# Reading the interface of a minibinder, edit by edit

The target is an acetyltransferase domain containing protein.

Target sequence: MPEIEIRPVSAKDFFSYPEARRLIKEYSKECANRTLAASPPNEDQYLKLEDMGLLKAAGAFNGDTMVGFVVVVFSFVPHFKEETLASTESLFLSKSFRTGNNGLKLLQWARNTAVLFGSAGLFVSAPAGSRLEKLLSHKAEKTNSVFFLEGLCS

Starting minibinder sequence: MSIPLRLARRLLERMRERLERIDADPSVLNEFPNVGGLSAAEDKAEYTGWVEDAEAAVERLEAAAQ

The predicted pose of the binder on its target:
Amino acid sequence: MPEIEIRPVSAKDFFSYPEARRLIKEYSKECANRTLAASPPNEDQYLKLEDMGLLKAAGAFNGDTMVGFVVVVFSFVPHFKEETLASTESLFLSKSFRTGNNGLKLLQWARNTAVLFGSAGLFVSAPAGSRLEKLLSHKAEKTNSVFFLEGLCS
Amino acid sequence: MSIPLRLARRLLERMRERLERIDADPSVLNEFPNVGGLSAAEDKAEYTGWVEDAEAAVERLEAAAQ
Repeated sequence: MPEIEIRPVSAKDFFSYPEARRLIKEYSKECANRTLAASPPNEDQYLKLEDMGLLKAAGAFNGDTMVGFVVVVFSFVPHFKEETLASTESLFLSKSFRTGNNGLKLLQWARNTAVLFGSAGLFVSAPAGSRLEKLLSHKAEKTNSVFFLEGLCS
Repeated sequence: MSIPLRLARRLLERMRERLERIDADPSVLNEFPNVGGLSAAEDKAEYTGWVEDAEAAVERLEAAAQ
């Protein structure tokens, strides 16, 4: 039975883990948006958001091996003065560790982090038709649909 | 003043106000579960560290704007 532990991880340290490239590749293969899935992550942008205090991240670990991750990004909501919203910018767990409550542990960490930060809520994104979407349909209110319009500029 | 400096200052002000509320009424922290068994004291310590990081970020951005 693969058990995992959730540990906070800085964005700086995330890219130093030997598993990071593999996990990013696995995540990209499961991404529903094939246009964006071809793009590598912009490490510098993650570091800038973290430096400003607008990004918090954690890894899922089996012993010392990172097997998943979650990245939460915070933004001010211009329409609602002094409110922030949290969003899971990314949330991934290696397929062989998707047993028991392991996926829920990452989601709970993200929720608890958003609550500690004092955000009004947490938006969780899931690929259309994914297992994560099915899990969320039992745990959260679906308030929005998001559509990707490709090729708007050339 | 740059947009990043304005945002960093706004975030710090908000975070300081929240820390003051946590100090005045720790029950604010009792309304959310801990992952991995963190206590309210541990959550406050973590948040205090986040405030310190935000202070350092503002200081760096102010220095760069001179």

Every structure here is a prediction, and every statement about binding is inferred from those models, with nothing measured.

## Mutant 1

The binder takes serine in place of Arg18 and leucine in place of Arg60, and predicted affinity falls. In the starting design, Arg18 hydrogen-bonds to the backbone of target Val115 and Leu116, while Arg60 forms a salt bridge with target Asp51. Serine has less reach and leucine no charge, so either loss could matter. The mutant has no reliable pose, and the starting design remains the current lead.

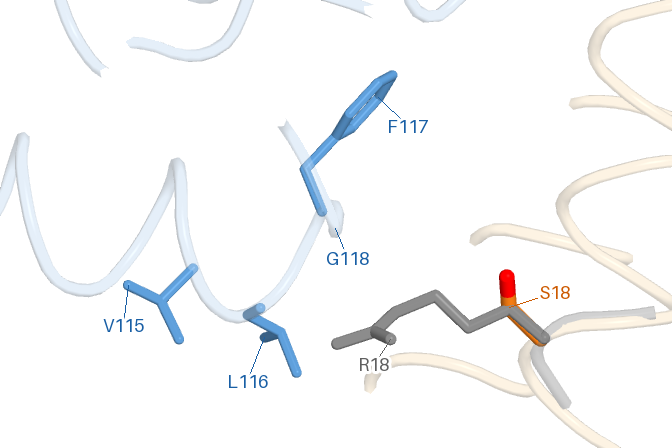
Serine (orange) in place of Arg18 (gray), overlaid on the earlier pose beside target residues Val115 to Gly118 (blue). These views use one predicted model apiece and draw its polar contacts as dashes; a bond that most other predictions lack is treated as absent in the text.

## Mutant 2

Tyrosine in place of Pro33, with isoleucine in place of Tyr47, is predicted to impair binding. In the current lead, the backbone of loop residue Pro33 hydrogen-bonds to target Asn112, and Tyr47 in helix 3 rests against target Leu116. Removing proline may loosen the loop, but the new complex is too uncertain to show which edit is responsible.

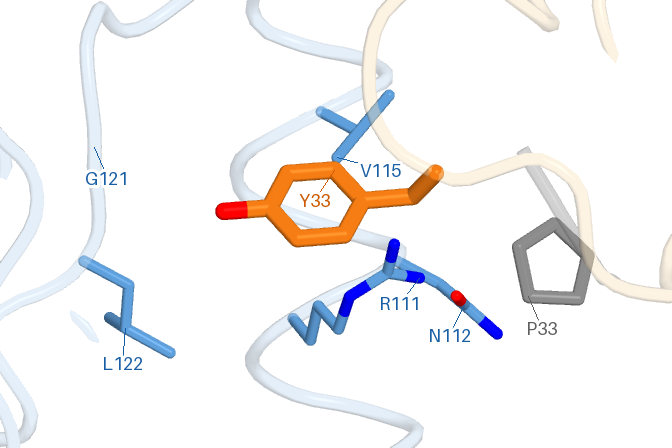
Tyrosine in place of Pro33, overlaid on the earlier pose near target Arg111, Asn112 and Val115.

## Mutant 3

Leucine in place of Tyr47 and glutamine in place of Trp50 are predicted to be tolerated. Leu47 still meets target Leu116. Trp50 lies against target Lys56, Leu116 and Phe117; glutamine gives up Leu116 but hydrogen-bonds to Lys56, perhaps in compensation. The binder shifts, bringing its Ile3 and Arg6 onto target Phe76 as its Leu11 moves off. Neither edit is kept.

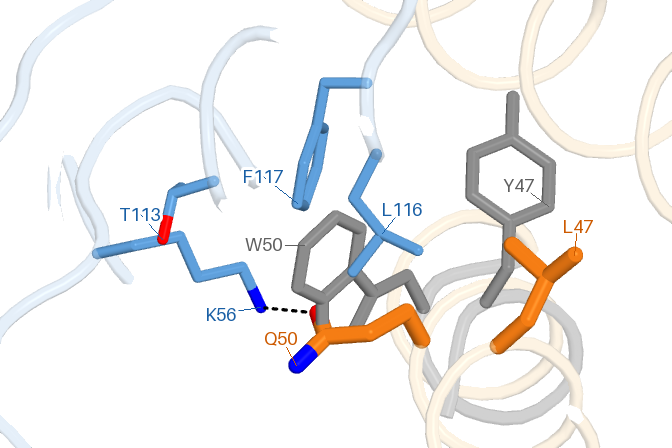
Glutamine in place of Trp50 and leucine in place of Tyr47, with target Lys56, Thr113, Leu116 and Phe117.

## Mutant 4

With aspartate in place of Arg18, predicted affinity falls steeply. The arginine reaches the backbone of target Val115 and Leu116 at the end of a helix, where exposed carbonyl oxygens generally welcome a hydrogen-bond donor. Aspartate is short, negative and unable to donate, which probably explains why no dependable pose emerges.

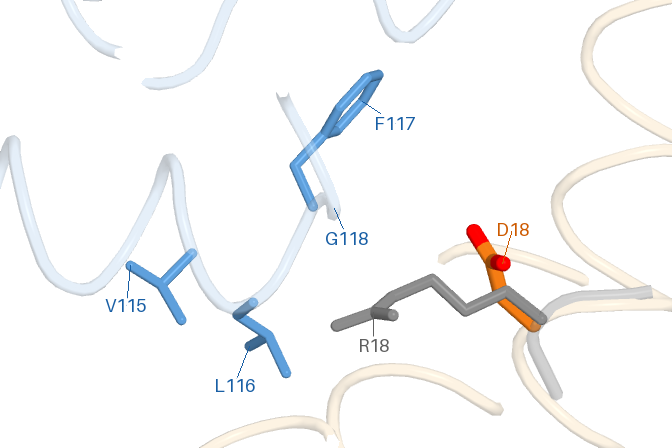
Aspartate in place of Arg18, overlaid on the earlier pose beside target Val115 to Gly118.

## Mutant 5

Valine in place of Leu29 and arginine in place of Ala57 leave predicted affinity about level. Both positions make fuller contact: Val29 with target Leu116, and Arg57 with target Met52 and Asp51, including a hydrogen bond to the Asp51 backbone. However, binder Leu11 and Arg14 lose some packing, which may cancel the gain. The current lead stands.

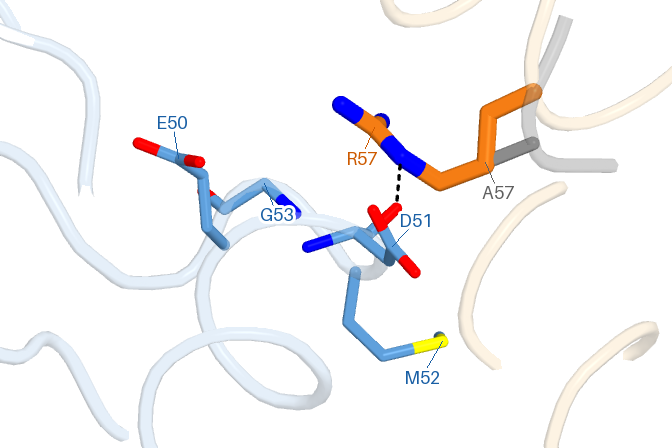
Arginine in place of Ala57, beside target Asp51 and Met52.

## Mutant 6

Tyrosine goes in place of both Phe32 and Trp50, and predicted affinity falls. Both original rings touch target Leu116, with Phe32 also meeting target Val115 and Trp50 meeting target Lys56 and Phe117. Hydroxyl groups may be awkward on this largely nonpolar surface, although the mutant cannot be placed reliably enough to tell.

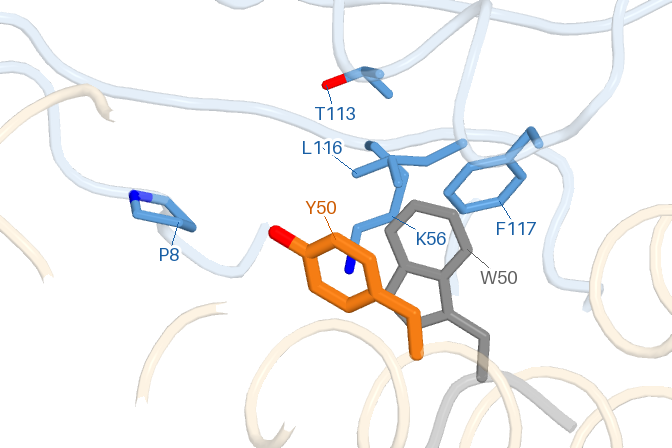
Tyrosine in place of Trp50, among target Pro8, Lys56, Leu116 and Phe117.

## Mutant 7

Methionine in place of Arg14, together with glutamine in place of Ala54, is predicted to improve binding. Position 14 surrenders hydrogen bonds to target Thr84 and the backbone of Phe117 and Gly118, and now lies against target Phe76, Glu82 and Glu83. Where alanine has no steady contact, Gln54 reaches the backbone of target Met52 with a hydrogen bond. This comparison cannot divide the credit, and both edits pass into the current lead.

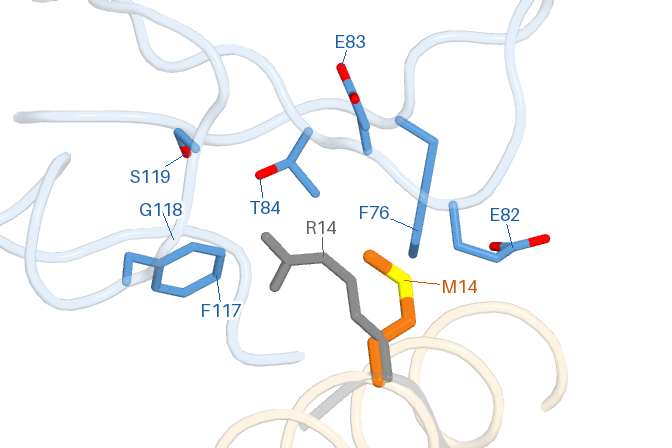
Methionine in place of Arg14, near target Phe76, Glu82, Glu83 and Thr84.

## Mutant 8

Proline in place of Leu11 and glycine in place of Glu46 are predicted to be severely damaging. Leu11 contacts target Gly53 and Phe117, and Glu46 contacts target Leu116. Both sit in binder helices, which proline tends to kink and glycine to loosen, so the lack of a credible pose may reflect a disturbed fold.

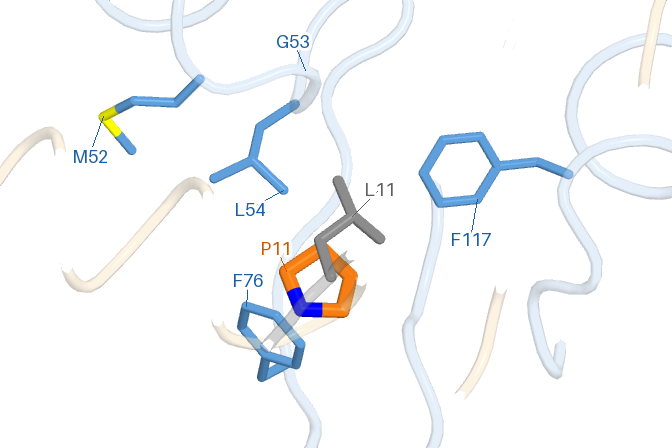
Proline in place of Leu11, overlaid on the earlier pose near target Gly53, Leu54, Phe76 and Phe117.

## Mutant 9

With arginine in place of Met14 and glutamine in place of Trp50, predicted affinity is essentially unchanged. The binder shifts, and Arg14 hydrogen-bonds to the backbone of target Gly118. Gln50 hydrogen-bonds to target Lys56 but lacks the ring's contacts with target Leu116 and Phe117. The edits could be individually neutral or could offset each other, and the pair is not adopted.

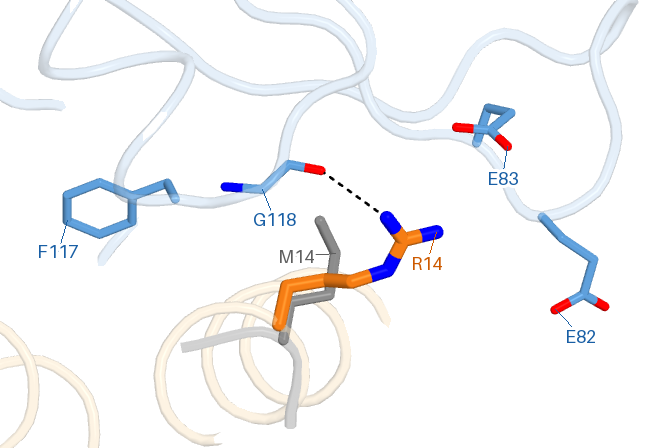
Arginine in place of Met14 near target Glu83 and Gly118, with the earlier binder overlaid on the new pose.

## Mutant 10

Alanine in place of Arg10 and tryptophan in place of Arg18 are predicted to impair binding greatly. Alanine is probably too short to match the contact of Arg10 with target Phe76. A rigid indole, in turn, may fit poorly where Arg18 reaches the backbone of target Val115 and Leu116. The new contacts remain uncertain.

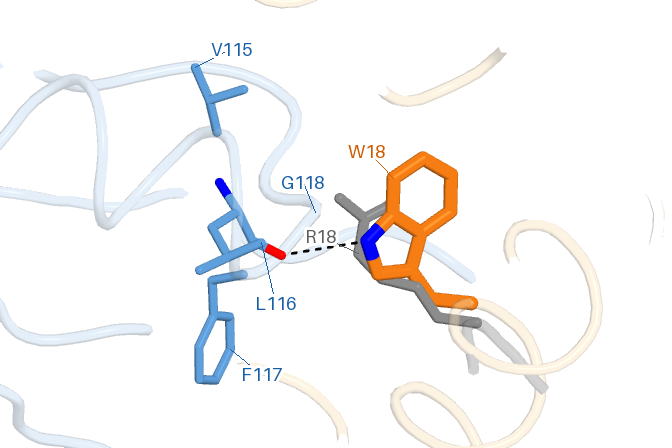
Tryptophan in place of Arg18, beside target Val115 to Gly118.

## Mutant 11

Arginine goes in place of Met14 on its own, and predicted affinity rises. Methionine merely touches target Glu83, whereas arginine forms a salt bridge with it. The pose shifts too, setting binder Arg6 against target Phe76 and binder Leu7 against target Leu54 and Ser75.

This mutant becomes the current lead. It differs from the start only by Gln54, which isolates that edit as favorable. It differs from mutant 9 only at position 50, suggesting that tryptophan serves better than glutamine in this background.

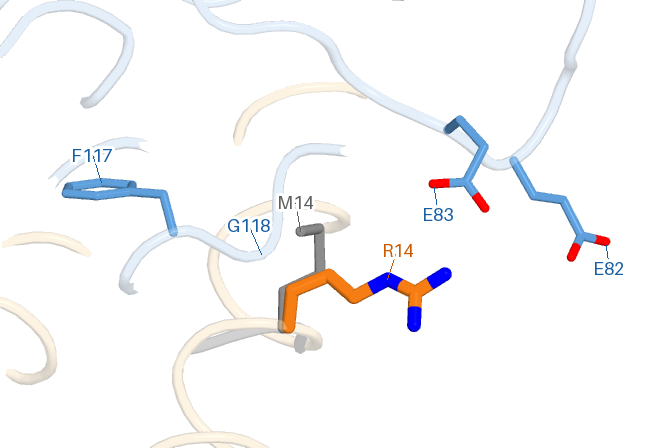
Arginine in place of Met14 beside target Glu82, Glu83 and Gly118, with the earlier binder overlaid on the new pose.

## Mutant 12

Arginine in place of Met15 and aspartate in place of Glu46 make predicted affinity fall sharply. Met15 rests on target Phe117, while Glu46 only grazes target Pro8. Burying a charge at position 15 is a plausible cause, but aspartate also favors helices less than glutamate does, and no trustworthy pose separates these explanations.

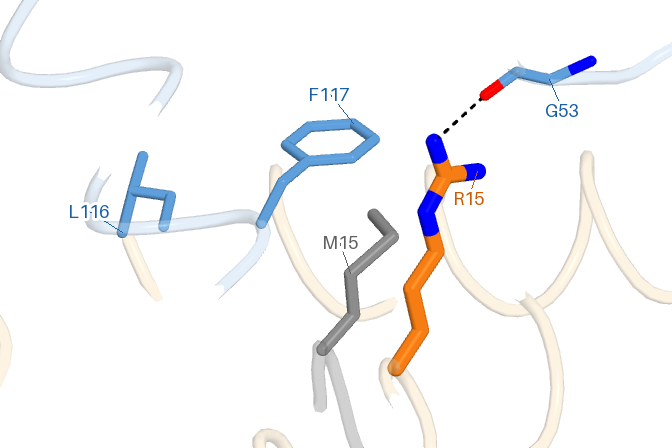
Arginine in place of Met15, near target Gly53, Leu116 and Phe117.

## Mutant 13

Glutamate in place of Met15, paired with valine in place of Leu61, is predicted to be highly damaging. Nonpolar contacts are at stake at both sites, with target Phe117 and Met52 respectively. A carboxylate is costly to remove from water, and valine is shorter than leucine. Either could contribute, as the binder's placement is unresolved.

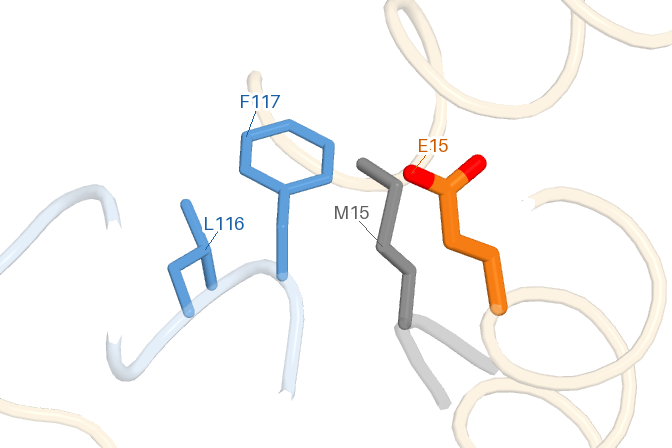
Glutamate in place of Met15, beside target Leu116 and Phe117.

## Mutant 14

With methionine in place of Tyr47 and leucine in place of Asp53, predicted affinity falls. Methionine preserves packing against target Leu116 but loses the tyrosine's hydrogen bond to that residue's backbone. Position 53 only brushes target Lys56 either way. Binder Arg18 and Phe32 also lose packing, against target Val115 and Asn112 respectively, so the cost may be spread out.

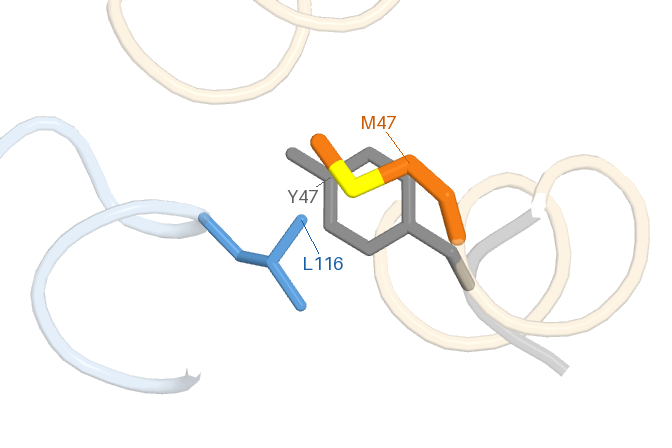
Methionine in place of Tyr47, beside target Leu116.

## Mutant 15

Histidine in place of Arg6 and tyrosine in place of Gln54 are predicted to impair binding severely. Arg6 lies against target Phe76, and Gln54 in the current lead hydrogen-bonds to the backbone of target Gly53. A bulky ring may crowd that close approach, though without a reliable pose the histidine cannot be ruled out.

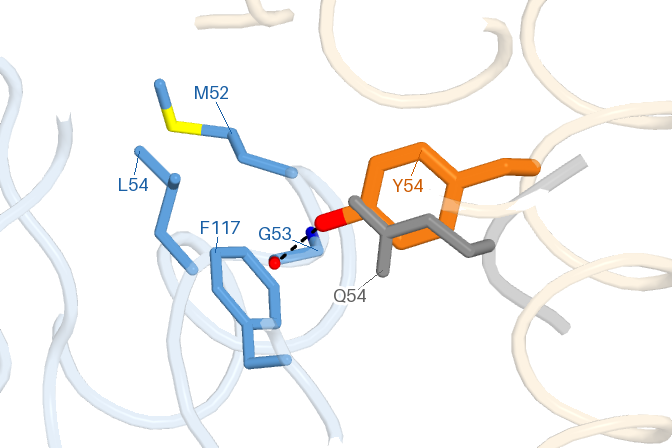
Tyrosine in place of Gln54, near target Met52, Gly53, Leu54 and Phe117.

## Mutant 16

The binder receives isoleucine in place of Ala8 and tyrosine in place of Met15, and predicted affinity falls a long way. Ala8 skims target Met52 and Leu54, while Met15 meets target Phe117. Both edits add bulk to the same face of helix 1 and might hold it away from the target. No convincing complex is available to confirm this.

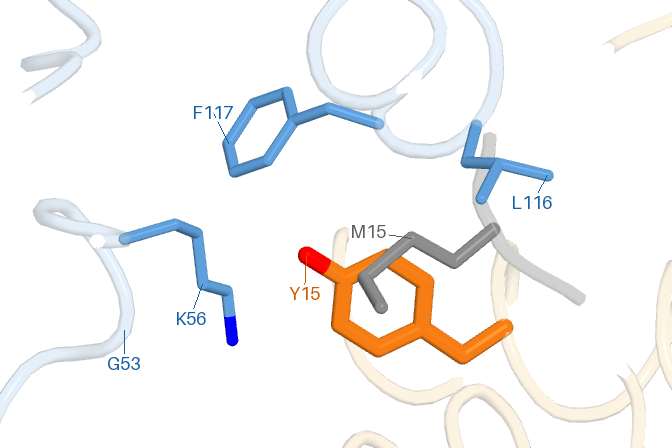
Tyrosine in place of Met15, among target Gly53, Lys56, Leu116 and Phe117.

## Mutant 17

Serine in place of Ala8 and glutamine in place of Asp43 are predicted to be strongly advantageous. Serine stays small while adding a hydrogen bond to the backbone of target Met52. Elsewhere, binder Met15 gains contact with target Leu116, and binder Val35 forms a backbone-to-backbone hydrogen bond with target Ile6. Position 43 has no steady target contact before or after, so direct contacts cannot explain any part it plays. Both edits enter the current lead.

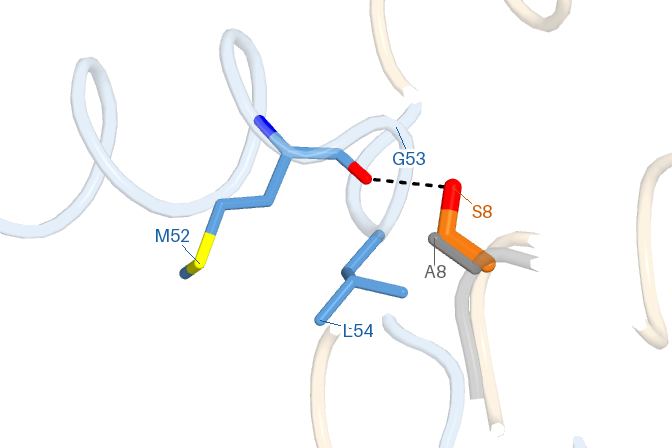
Serine in place of Ala8, beside target Met52, Gly53 and Leu54.

## Mutant 18

With arginine in place of Leu7 and glutamine in place of Met15, predicted affinity falls heavily. Leu7 nestles among target Leu54, Ser75, Phe76 and Thr84, and Met15 covers target Leu116 and Phe117. Both edits put polar groups on a mostly hydrophobic face, a likely reason that the mutant finds no well-defined pose.

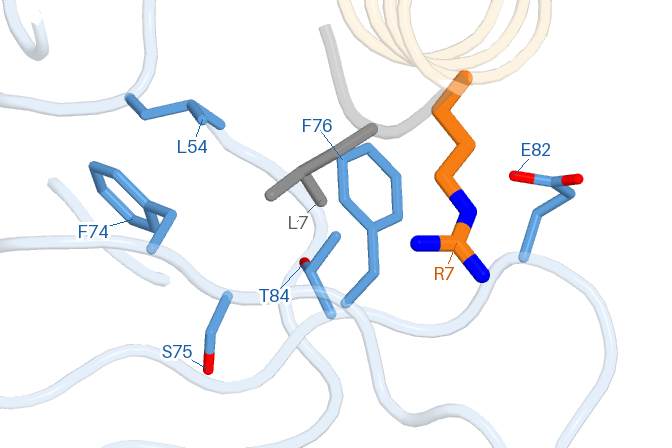
Arginine in place of Leu7, among target Leu54, Ser75, Phe76 and Thr84.

## Mutant 19

Alanine in place of Ser8 and threonine in place of Arg18 are predicted to be tolerated. Position 8 loses its hydrogen bond to target Met52. Thr18 bonds to the backbone of target Leu116 instead of Val115, and binder Arg10 gains contact with target Phe76. Either these changes compensate or the serine's bond matters little, so the gain in mutant 17 cannot be assigned to Ser8 alone. The current lead is retained.

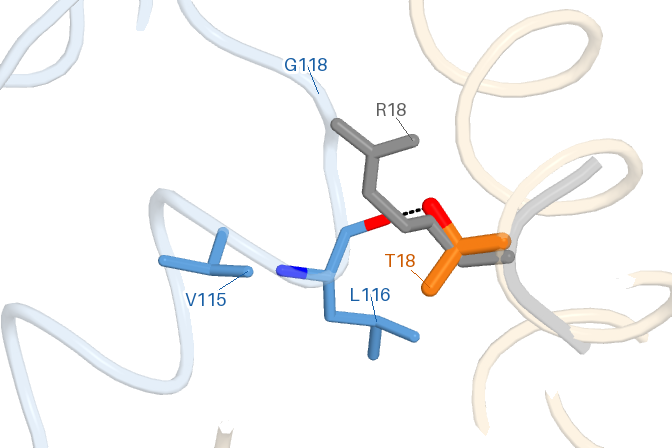
Threonine in place of Arg18, beside target Val115, Leu116 and Gly118.

## What the target asks of a binder

The best design is mutant 17, which carries Ser8, Gln43 and Gln54 and is predicted to bind far better than the start, in a confidently modelled pose.

Its sequence: MSIPLRLSRRLLERMRERLERIDADPSVLNEFPNVGGLSAAEQKAEYTGWVEDQEAAVERLEAAAQ

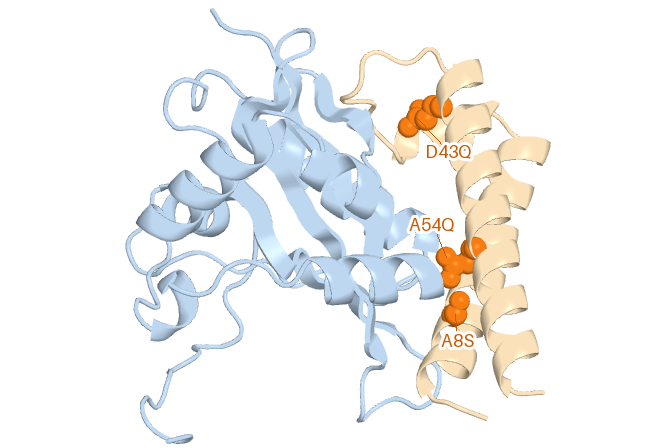
The whole complex, with the target pale blue, the binder pale orange and side chains that differ from the start as orange spheres.

The predictions favor a nonpolar face on helix 1, with binder Leu7, Leu11 and Met15 covering target Leu54, Phe74, Phe76, Leu116 and Phe117. Binder Phe32, Tyr47 and Trp50 gather aromatic rings around target Leu116, although leucine at 47 with glutamine at 50 is tolerated in the starting design. The binder loop adds backbone hydrogen bonds through Pro33 and Val35.

Around this core, the models favor side chains that hydrogen-bond to exposed target backbone. Glutamine at binder position 54 has the clearest support. Position 18 accepts arginine or, in one paired mutant, threonine, and a small serine at 8 is favorable together with glutamine at 43. Binder Arg14 and Arg60 supply positive charges opposite target Glu83 and Asp51.

The predictions argue against aspartate at binder position 18. They also discourage charged, polar or bulky replacements for Met15, a charge at 7, large rings at 18 or 54, and proline or glycine within the helices, although these warnings rest on paired edits whose separate effects are unknown.